Variants of a minibinder against a DUF7723 domain-containing protein

Target, a DUF7723 domain-containing protein from Eubacteriales (possibly one domain of it): MQLDIKDVADAADMIINGYAYTQEGKYIRILNLNRPNHAAVIYDDKIVETNMDDIENQIVLDYYLNNKQFMED

Starting binder, 89 residues: SNLSLEEAIDVFAGAVEAAKKGAPGVAFFRSGDHWMALPLKATKEEARVFKAAQRVMKKRGVSAEEALELIKSDPEVREEFMRIYLSLQ

Here is the predicted structure of the unmutated complex.
């Protein structure tokens, strides 16, 4: 049963290259939908919590910074 | 410089068509109860078009495809779309 991933995707505010971005107040939660044990949190345009490596962190942060203008307030 | 109405419609229509064909290199953004698929490699002017389209979608509660058709067919929606586009930087 794979409802966890579908539920995260359905609740996301933005999805880029399999990464789901969910706004929770001033925090942005990120989940890799293809590797769902890979996650991060963005605050103040910086990654503040992560279990991913430096390369993946930079990729997901760049996606956020370049596209956050399209996320709803 | 600003795009014309026809150019802005063409830009928005292109994003709608790319989403329908499942083109790679798109991102998905929630707009109300709908998703909008946008190309990752948009110019600054194209991004302004997409933002205006998102606001029309949210205000009208419609999909991207429905918003595009309203912009083409309804003068009130068309004027709203261009007003928003021109107000963005």
């Amino acid at each position: 049963m794979q409802l966890d991933i579908k539920d995260v995707a359905d609740a996301a505010d933005m999805i880029i290259n399999g990464y789901a971005y969910t706004q929770e107040g001033k925090y942005i939660r990120i989940l890799n939908l293809n590797r769902p044990n890979h996650a991060a949190v963005i605050y103040d345009d910086k990654i503040v919590e992560t279990n991913m490596d430096d390369i993946e962190n930079q990729i997901v942060l760049d996606y956020y910074l370049n596209n956050k203008q399209f996320m709803e307030d | 410089s600003n795009l014309s109405l026809e150019e802005a419609i063409d830009v928005f229509a292109g994003a709608v068509e790319a989403a329908k064909k499942g083109a790679p290199g798109v991102a998905f953004f929630r707009s109300g109860d709908h998703w909008m698929a946008l190309p990752l490699k948009a110019t600054k002017e194209e991004a302004r078009v997409f933002k205006a389209a998102q606001r029309v979608m949210k205000k009208r509660g419609v999909s991207a495809e429905e918003a595009l058709e309203l912009i083409k067919s309804d003068p009130e929606v068309r004027e709203e779309f261009m007003r928003i586009y021109l107000s963005l930087q």

The site comprised a target strand, D13 to I16, the residues just before it, and a largely helical stretch from Y63 to E72. The binder's first strand paired with the target strand through the backbones of F28 and R30. Binder F29, L38, A47, F50 and Q54 gathered around target F70, while binder A27 and L40 rested against target I16.

All structures were modeled, and every binding outcome was predicted from a computed interface rather than measured. Each variant was made from, and compared with, the best design so far, called the incumbent.

(1) F28I, R30I and K51Y were predicted to diminish binding sharply. Besides the strand pairing at F28 and R30, the incumbent had hydrogen bonds from R30 to the backbone of target D10 and A12, and from K51 to that of target Q69. The variant could not be placed reliably, so its contacts were unknown and no single change could be blamed.

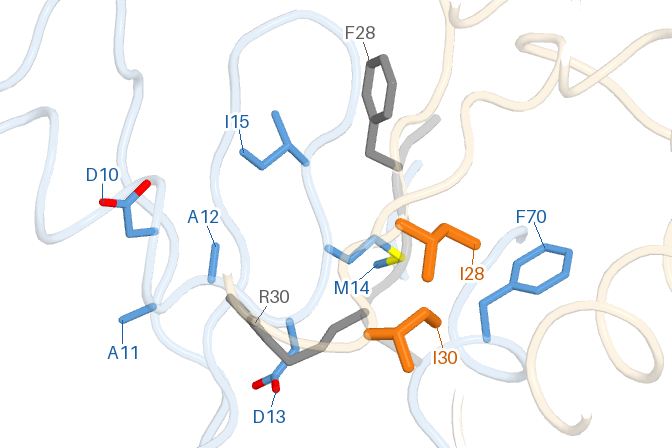
R30I and F28I near target D10 to I15, with old side chains in gray, new ones in orange and target residues in blue. Throughout, dashed lines are the polar contacts of just the one model drawn; a bond that most other predictions lack is treated as absent in the text.

(2) With F29Y, W35F and K51L, computed binding went far down. Binder F29 had lain against target M14, N67 and F70, and W35, on the second strand, against target A12, D13 and I15. No dependable binding mode emerged. An added hydroxyl, a smaller ring or the removal of lysine's hydrogen-bonding group could each have contributed.

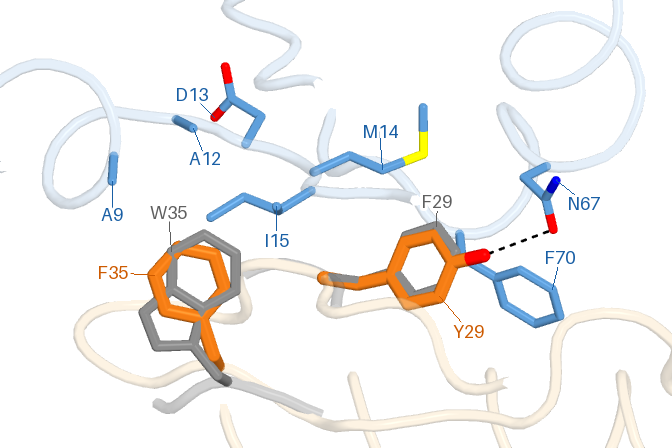
F29Y and W35F with target A12 to I15, N67 and F70.

(3) F28M, F29G and R30D were predicted to be strongly deleterious. The modeled placement was uncertain, leaving only chemical inference: glycine removes the ring that met target M14 and F70 and tends to destabilize strands, while aspartate would bring negative charge toward target D10 and D13.

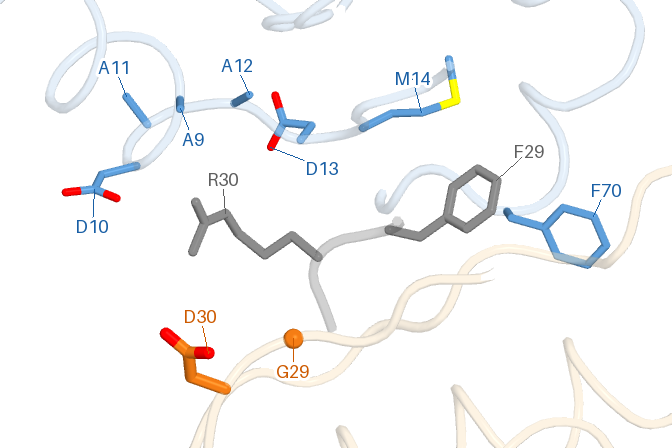
R30D and F29G overlaid on the incumbent's pose, with target D10, D13, M14 and F70.

(4) L40R alone sent computed binding steeply down. The leucine, in a binder loop, had touched target I16, and the arginine variant found no convincing position on the target. A long, charged side chain probably suited this nonpolar contact poorly.

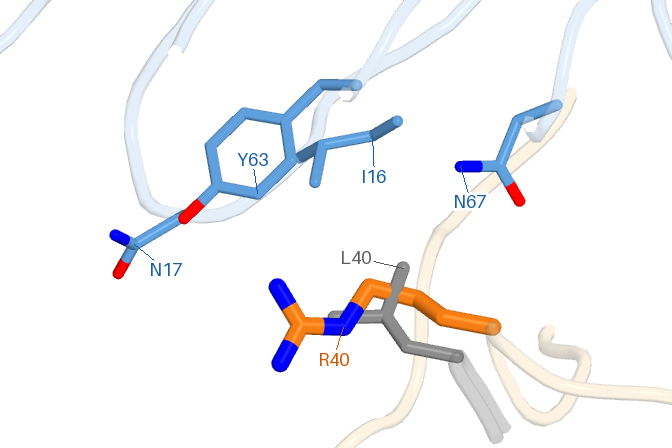
L40R with target I16, N17, Y63 and N67.

(5) F29W, R30V and Q54W were predicted to diminish binding greatly, leaving the starting design as the incumbent. Q54, on the binder's second helix, had hydrogen-bonded to the backbone of target F70. The new complex was too uncertain to interpret, but two tryptophans may have crowded that residue, and valine could not supply arginine's side-chain hydrogen bonds.

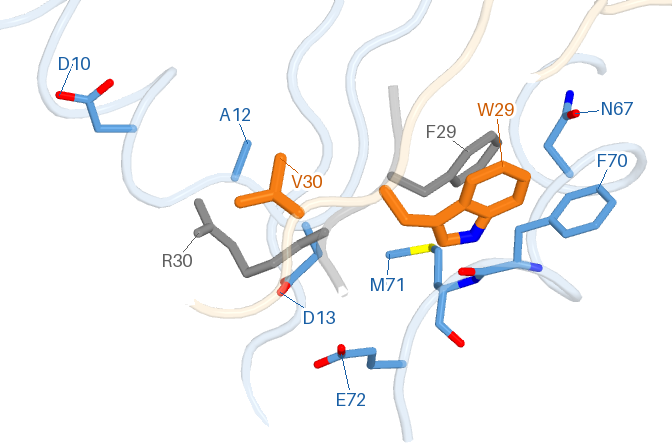
R30V and F29W overlaid on the incumbent's pose, with target D10, D13, N67 and F70.

(6) L38I was predicted to boost binding greatly, and the variant became the incumbent. Both side chains reached target F70 from the binder's second strand. Around them, binder F29 gained contact with target M71 and binder K51 with target F70, while binder F50 lost its contact with F70. Isoleucine favors strands and may have adjusted the local packing in this background.

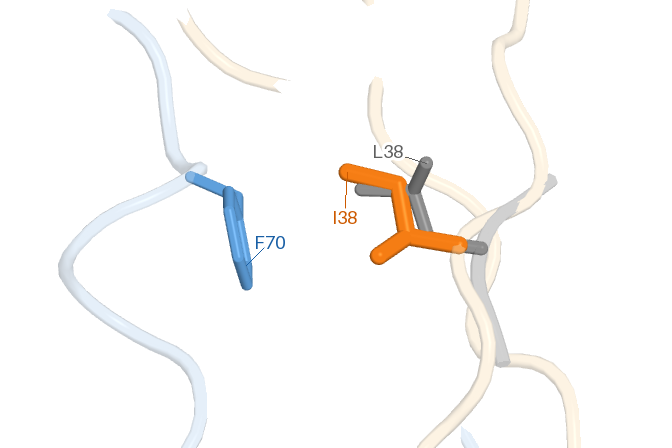
L38I beside target F70.

(7) Computed binding went up with F28Y, which was carried forward. Either residue formed the same backbone hydrogen bond with target I15, so the contacts did not explain the gain.

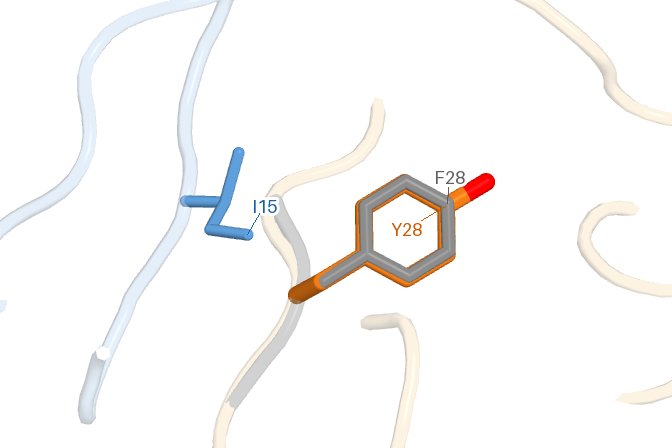
F28Y beside target I15.

(8) V26L, S31V and A42T together were predicted to be beneficial, and all three entered the incumbent. Binder positions 26 and 42 had no lasting target contact before or after, and position 31 only grazed target E72. Elsewhere, binder K58 gained a salt bridge with E72. The effect was plausibly indirect and could not be assigned to one change.

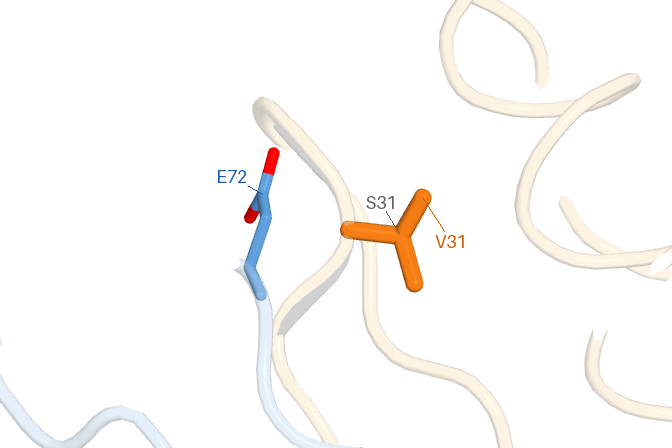
S31V beside target E72.

(9) The reversal I38L was predicted to be neutral, and the incumbent kept isoleucine. Leucine still met target F70, binder F50 regained its contact there, and binder L40 reached target Y63. The large advantage of isoleucine in variant 6 therefore seemed to depend on the surrounding sequence.

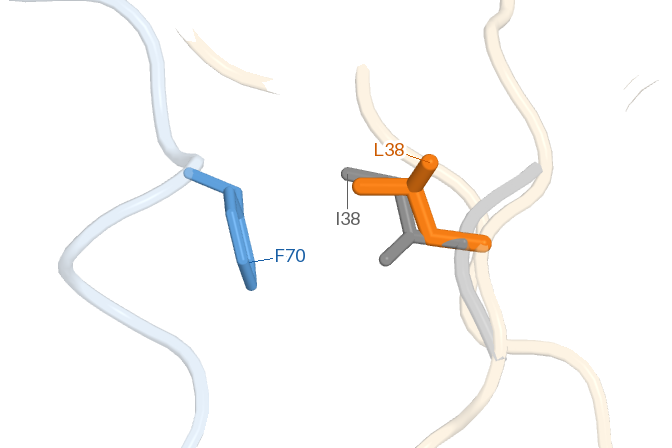
I38L beside target F70.

(10) Y28I, F29V and R30E brought computed binding down. Strand pairing survived, but V29 lacked the ring's contacts with target N67 and M71. E30 lost arginine's bonds to the backbone of target D10 and A12 and set a negative charge beside target D13, and binder W35 lost its packing. Reduced burial and charge repulsion were both plausible causes.

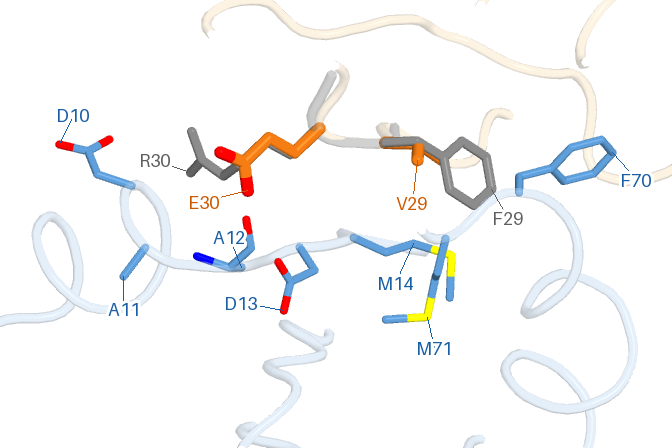
R30E and F29V with target D10 to M14, F70 and M71.

(11) A27I, F29Y and A47S were predicted to be strongly deleterious. I27 added target M14 and N67 to its contact with I16, and Y29 hydrogen-bonded to the backbone of target N67. However, S47 only brushed target F70, where alanine had packed, binder W35 lost target D13, and binder K51 traded its hydrogen bond and packing with target Q69 for a bond to that residue's backbone. Crowding, or extra polarity near target F70, may have outweighed the new contacts.

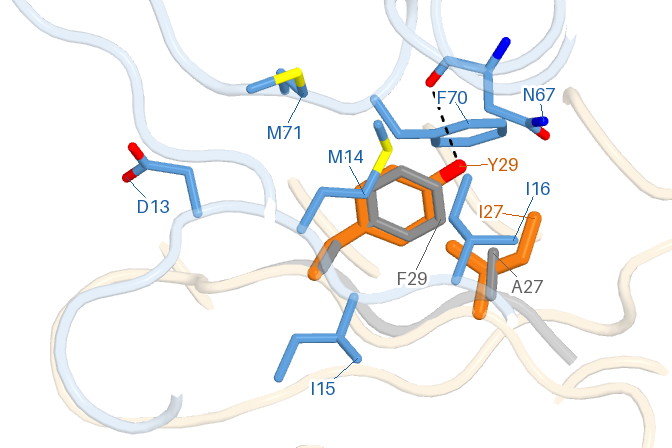
F29Y and A27I with target M14, I16, N67, F70 and M71.

(12) Y28W, F29Q and K58R left computed binding about level and were not retained. W28 added packing against target I15, and R58 lay against target E72 while preserving the salt bridge. Q29 still touched target M14 and F70, lost M71 and bonded to the backbone of N67. A ring at position 29 thus appeared dispensable here, although the other changes may have masked a cost.

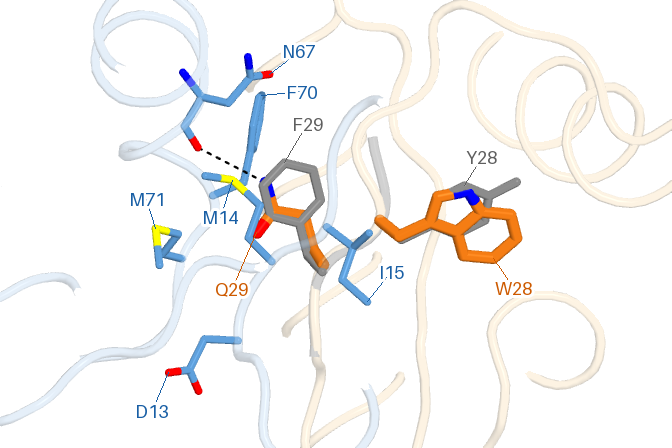
F29Q and Y28W with target M14, I15, N67 and F70.

(13) For Q54M the prediction was neutral, and glutamine stayed. Methionine replaced a hydrogen bond to the backbone of target F70 with packing on that residue, and binder G32 lost its backbone bond to target E72. Nonpolar contact may have roughly offset the lost bonds.

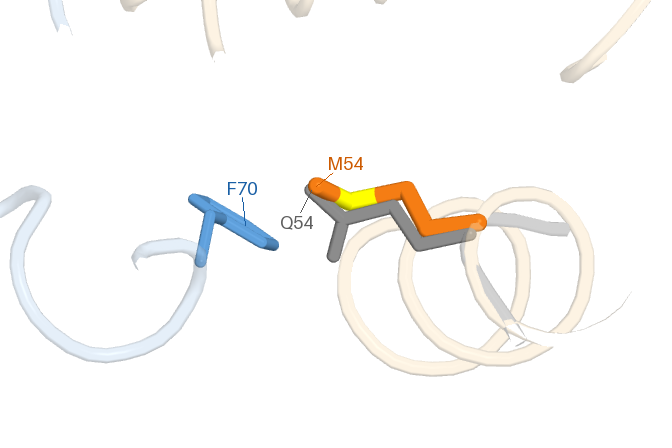
Q54M beside target F70.

(14) Computed binding hardly moved with Y28I, G32K and W35R, so the incumbent stood. I28 preserved the pairing with target I15, while K32 gave up the loop's bond to target E72. R35 exchanged tryptophan's packing for hydrogen bonds to the backbone of target A9 and D10. Binder R30 gained a bond to the backbone of target A11 and a salt bridge with target D13, suggesting that polar contacts could compensate along this acidic stretch.

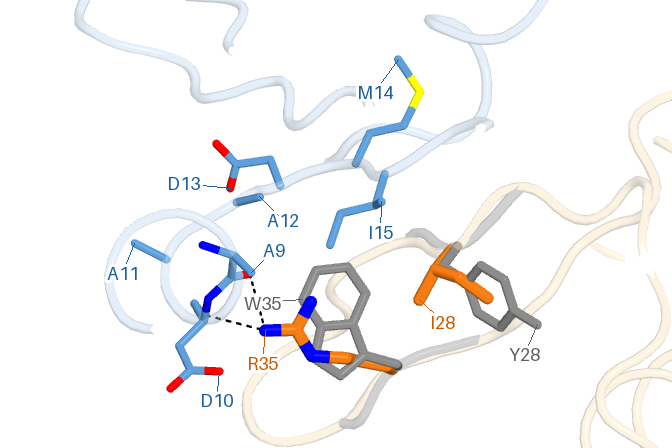
W35R and Y28I with target A9 to I15.

(15) G14S, Y28F and E65D were predicted to be neutral and were not kept. Binder positions 14 and 65, both helical, remained without regular target contact, and F28 kept the backbone bond to target I15. Any advantage of tyrosine was not apparent in this combination.

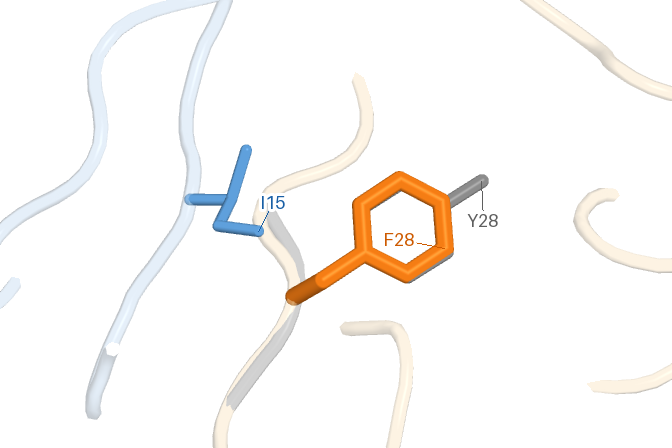
Y28F beside target I15.

(16) A19V, W35S and L40P were predicted to diminish binding. Serine lost tryptophan's packing against target A12, D13 and I15, and proline lost leucine's contact with target I16, while binder position 19 stayed off the interface. Uncovering the target strand was the likely cause, though the two losses could not be separated.

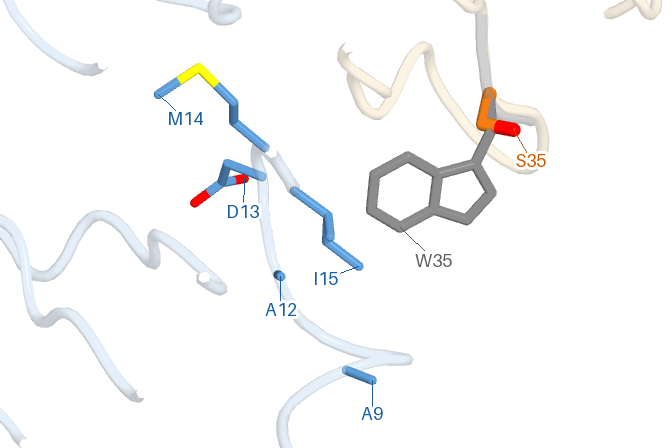
W35S with target A9 and A12 to I15.

(17) A19Q left computed binding essentially unchanged and was not adopted. Neither side chain, on the binder's first helix, made persistent contact with the target.

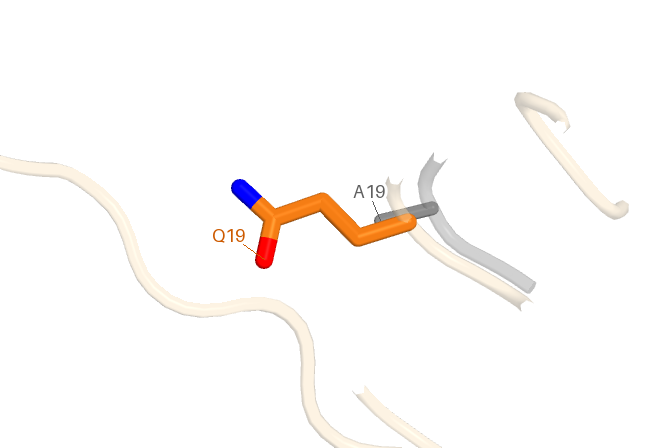
A19Q, with no target residue near enough to be drawn.

The best design overall was variant 8, which carried V26L, F28Y, S31V, L38I and A42T. Its predicted binding was far better than that of the start, and its interface was modeled with confidence.

Final binder: SNLSLEEAIDVFAGAVEAAKKGAPGLAYFRVGDHWMAIPLKTTKEEARVFKAAQRVMKKRGVSAEEALELIKSDPEVREEFMRIYLSLQ

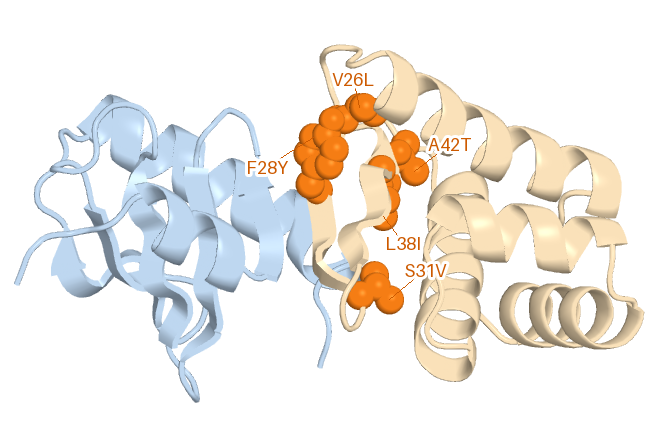
The final complex, with the target in pale blue, the binder in pale orange and side chains that differ from the start as orange spheres.

The predictions favored a binder strand paired with target D13 and I15 through positions 30 and 28. Tyrosine was preferred to phenylalanine at 28 when changed alone, though other large or branched side chains were tolerated in combinations. Arginine at 30 also bonded to the backbone of target D10 and A12, and every variant replacing it fared worse, always alongside other changes. Beside the paired strands, the models favored leucine at 40 against target I16 and a large side chain at 35, either tryptophan for packing or, in one combination, arginine for hydrogen bonds.

Around target F70, the favored binder offered a nonpolar cluster of F29, A47 and I38, with leucine comparable at 38 in the final background. Binder K51, Q54 and K58 added polar contacts to target Q69, F70 and E72, respectively. The predictions argued most directly against arginine at binder position 40. Less certainly, because the changes came in groups, they argued against acidic residues at 30, glycine or valine at 29, stripping the packing at 35 and 40, and combining added bulk at 27 with hydroxyl groups around target F70.